Side chains at the interface of a minibinder and a pantothenate kinase

A helical tyrosine, offering both a ring for packing and a hydroxyl for hydrogen bonding, marked the binding site on the target, a putative pantothenate kinase from Peptoniphilus. The starting design, a 69-residue minibinder, met this site mainly through its first and third helices. All structures and binding effects described here were predicted by computation, and none was measured.

Target sequence: MNIKSQEEILNIIKNIEKRPIIIGVTGRVSIGKSTFAGELHDLLKENGYSSNILSTDHFLYSNRDLESKKIEDPRGFPKSYDSDKFKDALLNIKNNKNVEHPVYSHTTYDILDEVQTYTVCDINIVEGVNIFYNNRDEVSFQDFYDLVFFLDTDKENTWNWYLKRVHFHIDECHDEDNFFYPFKSMSDEDIERESKKYWDGINDLNDVKFIEPTKSLSDYVVNFDSNHEIISIEKVKK

Starting binder: MKLRKQLIKLYKIYKFQYPEFFKNAGLDISISKDNTKMVKQLIKDPSSLSKEEVNELLRPFVLFALAQQ

Co-folded model of the target and the binder:
Amino acid sequence: MNIKSQEEILNIIKNIEKRPIIIGVTGRVSIGKSTFAGELHDLLKENGYSSNILSTDHFLYSNRDLESKKIEDPRGFPKSYDSDKFKDALLNIKNNKNVEHPVYSHTTYDILDEVQTYTVCDINIVEGVNIFYNNRDEVSFQDFYDLVFFLDTDKENTWNWYLKRVHFHIDECHDEDNFFYPFKSMSDEDIERESKKYWDGINDLNDVKFIEPTKSLSDYVVNFDSNHEIISIEKVKK
Amino acid sequence: MKLRKQLIKLYKIYKFQYPEFFKNAGLDISISKDNTKMVKQLIKDPSSLSKEEVNELLRPFVLFALAQQ
Repeated sequence: MNIKSQEEILNIIKNIEKRPIIIGVTGRVSIGKSTFAGELHDLLKENGYSSNILSTDHFLYSNRDLESKKIEDPRGFPKSYDSDKFKDALLNIKNNKNVEHPVYSHTTYDILDEVQTYTVCDINIVEGVNIFYNNRDEVSFQDFYDLVFFLDTDKENTWNWYLKRVHFHIDECHDEDNFFYPFKSMSDEDIERESKKYWDGINDLNDVKFIEPTKSLSDYVVNFDSNHEIISIEKVKK
Repeated sequence: MKLRKQLIKLYKIYKFQYPEFFKNAGLDISISKDNTKMVKQLIKDPSSLSKEEVNELLRPFVLFALAQQ
């Protein structure tokens, strides 16, 4: 995070004196919400603030719950989240109470049989693609947030970063037991064409239907260039 | 052999979503009720599908999984 962006962000946060506060960090898939939340946390710590980060990924339904509830939506769409548990977490933080929450694994793509404790701080960063919606596709949680940053970029940037990740996995595949082995015989053109079907049908659909509309519910838009560098922080006109 | 095991694992993870999600998302992929039957047959008899048939079935599941990260 460049120095000008750091100074702008600190100035915005300094103007909020109540405690505890909840800062929302949301934005498009693959834009680096987790990275921005981590940099924000480090910036706050370096400037004498107490902060912690809670990912909304931990509030996804388990694979078993999705199956038993017959939820058709993929992970990241509002219906895939246990919004009652997420609401309880936000209420606890607002009341200066720690949160017991499930743990989502990006290795197993499921909720683990373990519980972690989120320790409430003066400044609580909540990050994810879905920080606003209940599990009925309705905006329900806006009033919990004292400040919201919406991370944005040109859609072509997020598609290009996603496609690079697909190629990275294929390039890292060295044996027939790897999930990506079936792709090693495909041309780059075929890989791109097949990947685009899933990007358009899942990621871009989620962006258009649910994520982009939440920009107007946010307080600031943080704009990134094609190199993942912040180029502006703009207050949302309401 | 091991790709067959991977396909069965991914099918078990996404079986409840795969046909209905792709219909609802407007995705036109080759996986259908017949492909679901083929995966179920694969579970009963691992030799029932060729290597290329397994690869063709596996690719959509892998891409579907990646798009949810």

Each trial changed the baseline, meaning the best design so far. Changed positions always belong to the binder, and the residues they touch belong to the target.

Trial 1 changed L to F at position 3 and Q to G at position 68. L3 had rested on target E176, while Q68 had packed against P74 and R75 and hydrogen-bonded to R75. The pair was predicted to disfavor binding. F3 stayed on E176, but G68 only grazed its surroundings, so losing the glutamine side chain was the likelier cost.

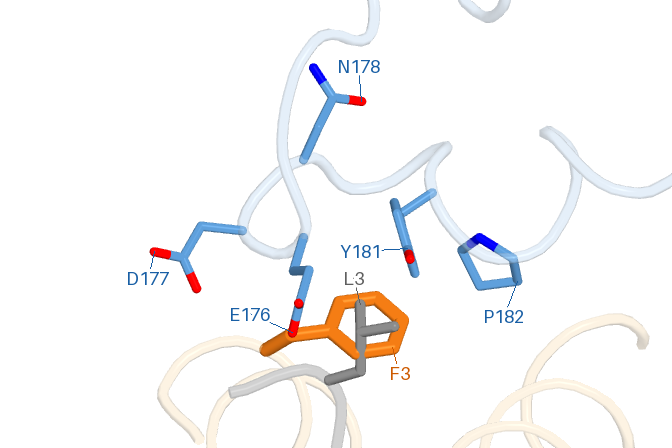
L to F at position 3 near target E176 and D177, with the old binder laid onto the new pose, the old side chain gray, the new one orange and target residues blue. Only one of the repeated predictions is pictured each time, with dashes for its possible hydrogen bonds; the text counts only contacts that most of the models share.

Trial 2 changed K to L at position 2, K to R at 51 and V to K at 62. The lysines had formed salt bridges with target D177 and E176, respectively, and V62 had sat against F179, F180 and F183. In silico, these changes lowered affinity sharply. No reliable pose emerged, though placing a charge among phenylalanines was a plausible cause.

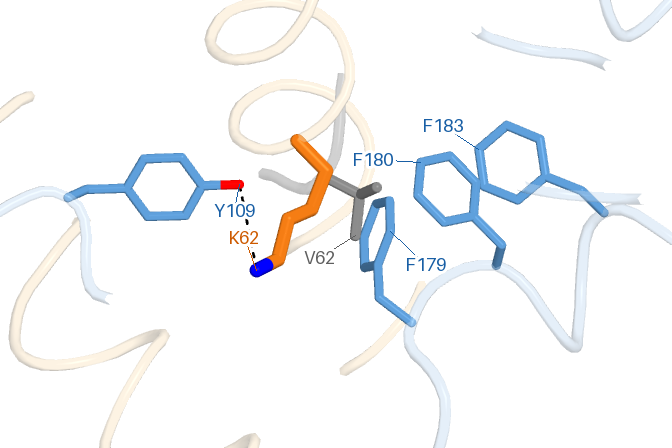
V to K at position 62, with target Y109, F179, F180 and F183.

Trial 3 changed K to Q at position 15, F to L at 16 and Q to V at 17. K15 and F16 had engaged target E67, and Q17 had touched E72 and hydrogen-bonded to the D73 backbone. For this set, predicted binding was lower. Q15 lost the lysine's salt bridge, L16 scarcely reached E67, and V17 lay against target L66. The loss of polar contacts along this acidic stretch may have been responsible.

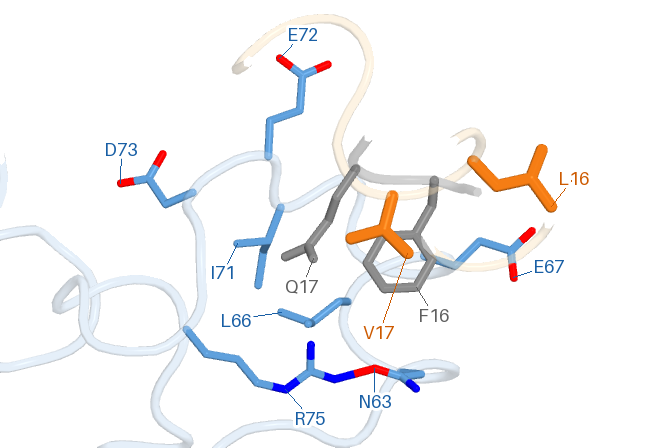
Q to V at position 17 and F to L at 16, with target L66, E67, E72 and D73.

Trial 4 changed K to N at position 15, I to F at 29 and A to D at 67. K15 had paired with target E67 and I29 had touched Y198, while A67 had fitted against Y198 and I202, its backbone bonded to N203. With these changes in place, the binder was expected to bind far worse. Its placement was uncertain, but aspartate probably suited the greasy surroundings of position 67 poorly.

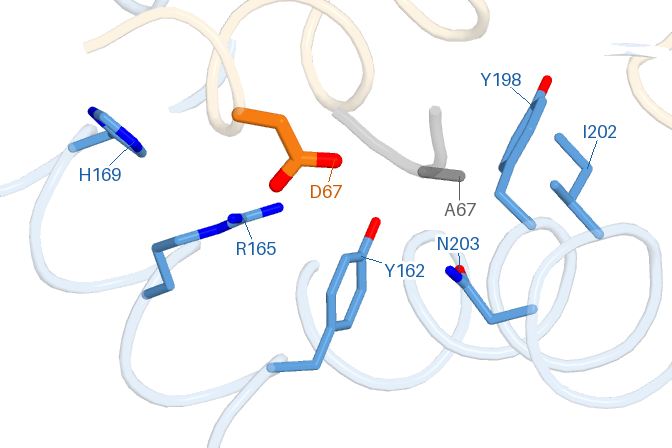
A to D at position 67, laid onto the earlier pose, with target Y198, I202 and N203.

Trial 5 changed I to K at position 13, F to Y at 22 and V to T at 62. I13 had brushed target N63, F22 had met Y198, and V62 had occupied the phenylalanine cluster. In the model, the combination disfavored binding. K13 bonded to the T108 backbone, Y22 moved to P74 and I202, and T62 stayed in the cluster, bonding to the F179 backbone. As with lysine, polarity at position 62 may have been costly, although contacts also disappeared along the first helix.

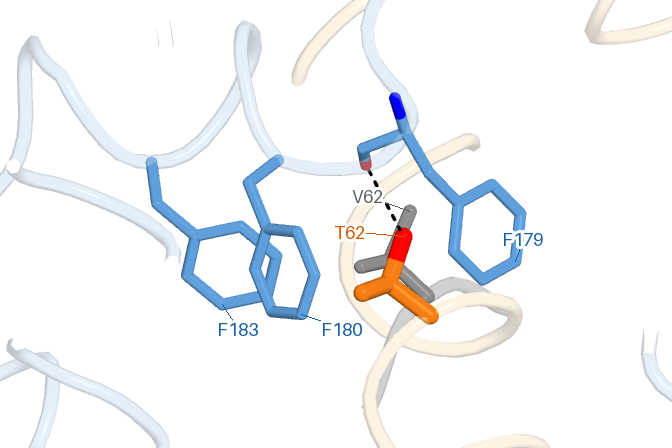
V to T at position 62, with target F179, F180 and F183.

Trial 6 changed Y to Q at position 14, N to Q at 55 and Q to P at 69. Y14 had grazed target R75 and Y109, N55 had touched P182, and Q69 had hydrogen-bonded to Y109. Predicted binding was about steady, and the baseline was kept. Q14 had no lasting partner, Q55 shifted to Y181, and P69 met R75 and G76, its backbone bonded to Y104. Gains and losses apparently balanced.

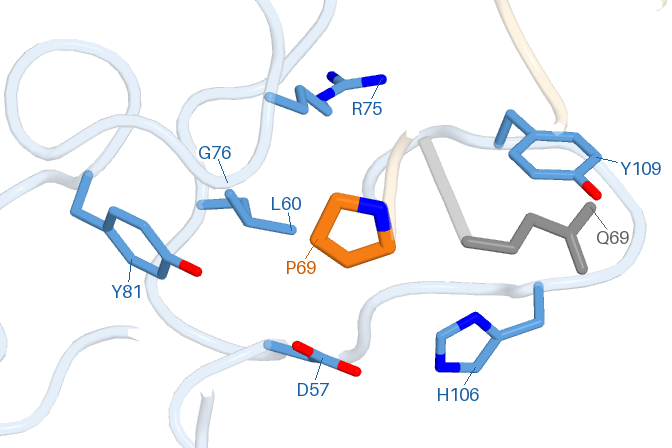
Q to P at position 69, with target R75, G76 and Y109.

Trial 7 changed L to T at position 27, L to F at 58 and Q to I at 68. The leucines had touched target G201 and P182, respectively, and Q68 had bonded to R75. In silico, affinity fell steeply. No dependable structure showed why, but isoleucine, like glycine, could not have supplied glutamine's side-chain hydrogen bonds.

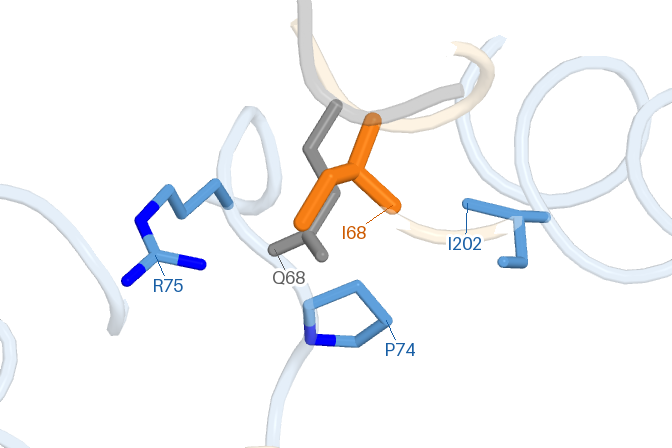
Q to I at position 68, with target P74, R75 and I202.

Trial 8 changed K to H at position 15, L to Q at 27 and Q to K at 68, whose partners had included target E67, G201 and R75, respectively. So changed, the binder was expected to bind worse. H15 and Q27 made no steady contact, and K68 kept only the bond to the R75 backbone. A positive side chain was probably a poorer neighbor for arginine than a neutral amide.

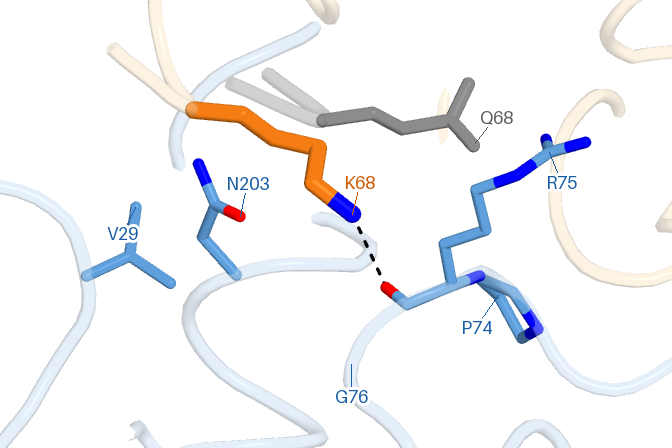
Q to K at position 68, with target P74, R75 and G76.

Trial 9 changed Q to K at position 6, Q to M at 17 and R to A at 59. The old residues had hydrogen-bonded to the target backbone at D177, D73 and P182, respectively, and R59 had also lain across F183 and M186. The changes were predicted to disfavor binding strongly. Without a trustworthy pose the cause stayed open, though several attachments had been altered at once.

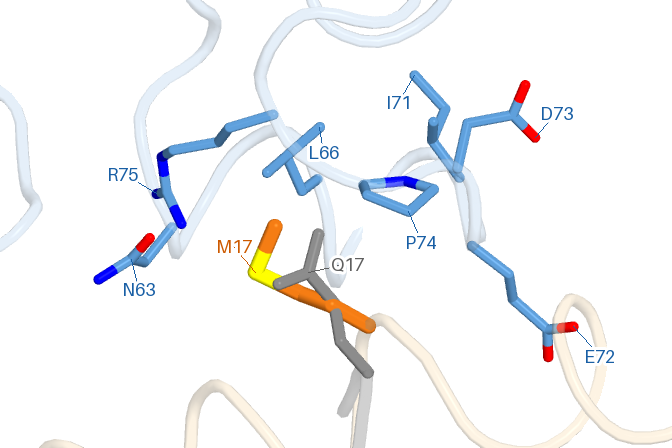
Q to M at position 17, with target E72, D73 and P74.

Trial 10 changed Q to Y at position 17, F to W at 64 and L to N at 66. Q17 had met target E72 and D73, F64 had covered Y198 and I202, and binder L66 had packed against V166 and F180. In silico, this set greatly lowered affinity and left the pose unresolved. Asparagine may have been too polar for its site, or the larger rings may have crowded theirs.

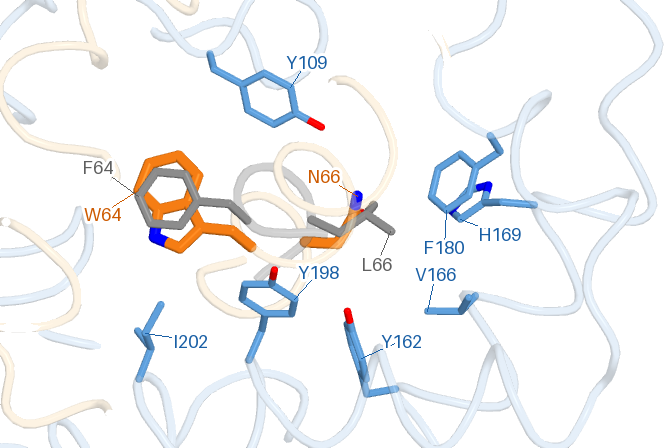
L to N at position 66 and F to W at 64, with target V166, F180, Y198 and I202.

Trial 11 changed F to Y at position 22, L to I at 63 and A to T at 67. All had touched target Y198, with L63 also reaching F183, E194 and S195. Computed binding was much lower. No reliable contacts could be assigned, but isoleucine and threonine branch close to the backbone and may have fitted this closely packed helix face badly.

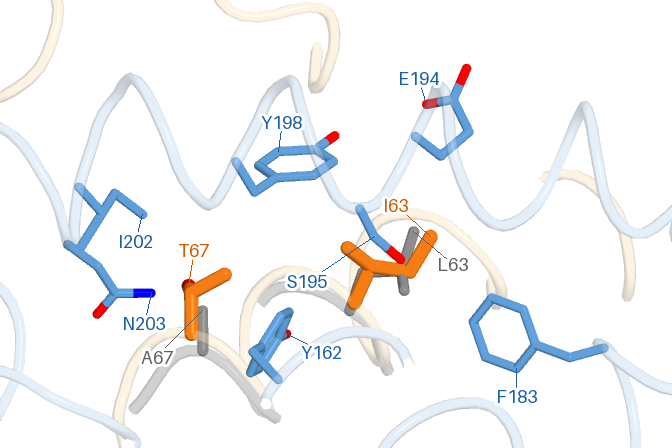
L to I at position 63 and A to T at 67, with target F183, Y198 and I202.

Trial 12 changed L to N at position 3, K to F at 51 and R to Y at 59. L3 and K51 had engaged target E176, and R59 had spanned P182, F183 and M186. With these in place, the binder was predicted to bind far worse. The complex was too uncertain to interpret, leaving the removal of the K51 salt bridge and the bulky ring at 59 as possible causes.

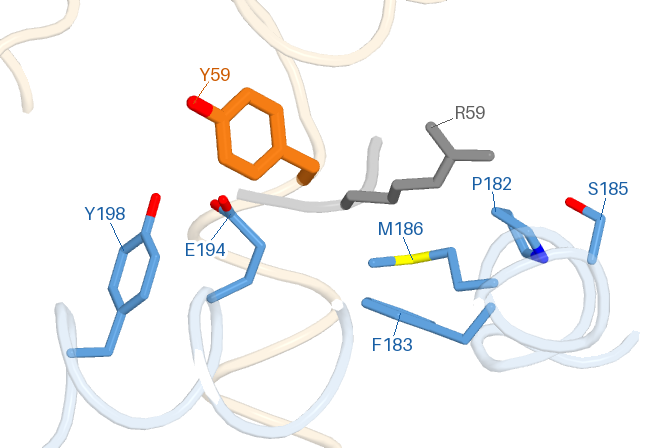
R to Y at position 59, laid onto the earlier pose, with target P182, F183 and M186.

Trial 13 changed R to I at position 59, P to D at 60 and L to F at 66. R59 had covered target P182, F183 and M186, P60 had grazed Y198, and binder L66 had packed against V166 and F180. The combination was predicted to favor binding strongly and became the baseline. I59 kept the packing without a charge, D60 hydrogen-bonded to Y198 despite lying near the like-charged E194, and F66 extended its packing to Y162, R165 and H169. Filling that pocket and removing a helical proline could both have helped, but no change was tested alone.

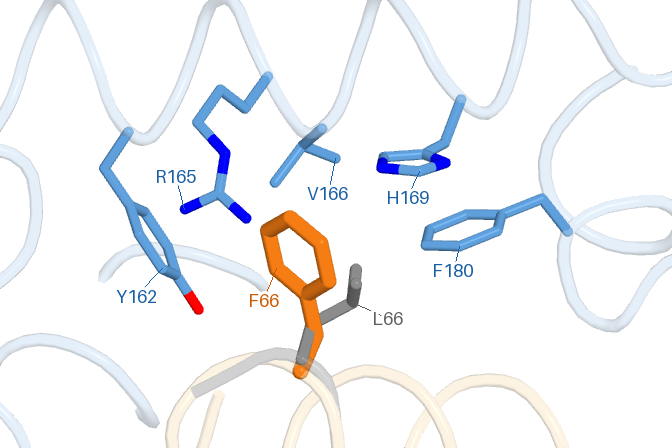
L to F at position 66, with target Y162, R165, V166, H169 and F180.

Trial 14 changed Y to F at position 14 and D to K at 34. Y14 had only brushed target R75 and Y109, and D34 had lacked a steady partner. In silico, the pair raised affinity, and both were carried forward. F14 now packed against R75 and Y109, and binder A65 also reached Y109. Dropping the hydroxyl perhaps let the ring settle closer, although K34, still without a partner, could have acted indirectly.

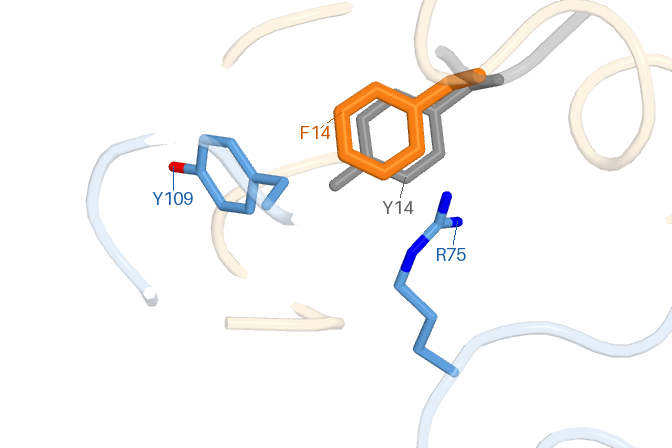
Y to F at position 14, with target R75 and Y109.

Trial 15 changed Q to N at position 6, F to I at 16 and F to Y at 66. In this baseline, Q6 had met target D177 and F179, F16 had lain along K70, I71 and E72, and F66 had filled its pocket. Predicted binding was far lower. N6 bonded to the E176 backbone instead, I16 merely skimmed N63, and Y66 lost F180. The pocket may have tolerated a hydroxyl poorly, though lost packing at 16 was another candidate.

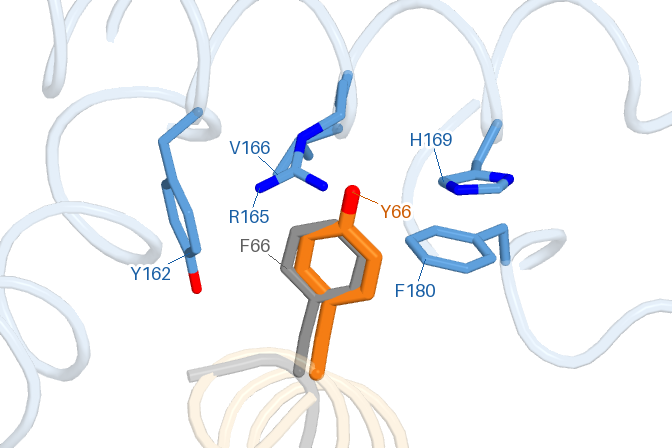
F to Y at position 66, with target Y162, R165, V166, H169 and F180.

Trial 16 changed L to Q at position 3, N to I at 24 and I to E at 31. L3 had lightly touched target E176 and nearby residues, N24 had grazed L205, and I31 had made no lasting contact. With these changes, the binder was expected to bind better, and it became the baseline. Q3 remained peripheral, I24 packed against P74, F77 and L205, and E31 formed a salt bridge with K197. The added hydrophobic contact and charge pair were the likeliest contributors.

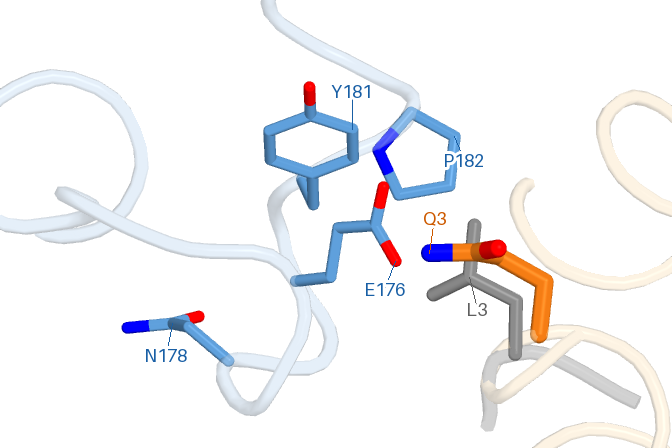
L to Q at position 3, with target E176, N178, Y181 and P182.

Trial 17 changed F to W at position 14, F to H at 16 and I to Y at 59. F14 had rested on target R75 and Y109, F16 on E67, and I59 on P182, F183 and M186. The set was predicted to disfavor binding strongly. Each new residue kept those partners, and Y59 added a bond to the P182 backbone, so local contacts did not explain the drop. Binder Q17 lost a bond to target R75 and binder L63 left S195, perhaps because larger rings shifted the helices.

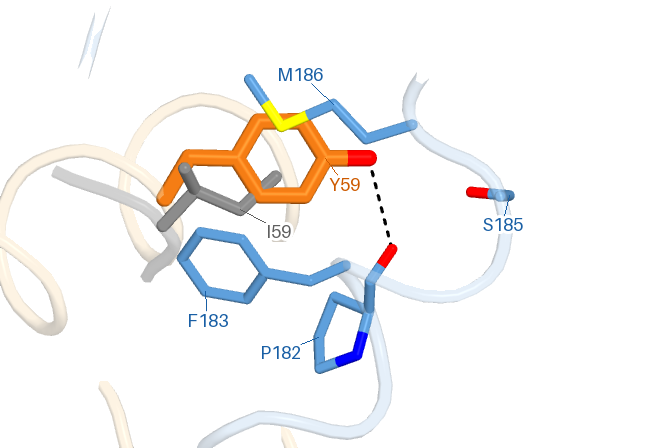
I to Y at position 59, with target P182, F183, S185 and M186.

The best design came from trial 16 and was predicted to bind far better than the start, with a confidently modelled interface. It carried I59, D60 and F66 from trial 13, F14 and K34 from trial 14, and Q3, I24 and E31 from trial 16.

Final binder: MKQRKQLIKLYKIFKFQYPEFFKIAGLDISESKKNTKMVKQLIKDPSSLSKEEVNELLIDFVLFAFAQQ

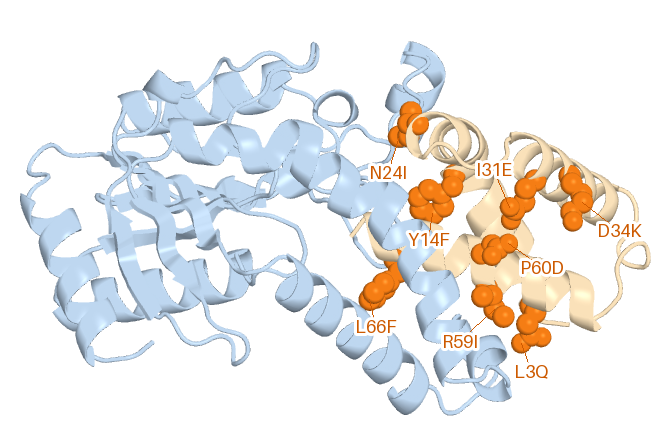
The final complex, with the target pale blue, the binder pale orange and side chains that differ from the start as orange spheres.

The predictions favored a largely hydrophobic third helix laid across the target's phenylalanine cluster and Y198. That meant isoleucine at binder position 59, valine at 62, leucine at 63, phenylalanine at 64, a small alanine at 67, and phenylalanine at 66 in the pocket around target V166. Polar residues suited places with specific partners, as with binder D60 at target Y198 and binder Q68 at target R75. Around this core, the favored design set phenylalanine at 14 against target R75 and Y109, a hydrophobe at 24 against P74, F77 and L205, and an acid at 31 opposite K197, while glutamines at 6 and 17 bonded to the target backbone.

Because the changes came in groups, the cautions remained inferences. The predictions disfavored designs with polar or charged side chains at 62, 66 or 67, tyrosine at 59 or 66, or a replacement for glutamine at 6, 17 or 68.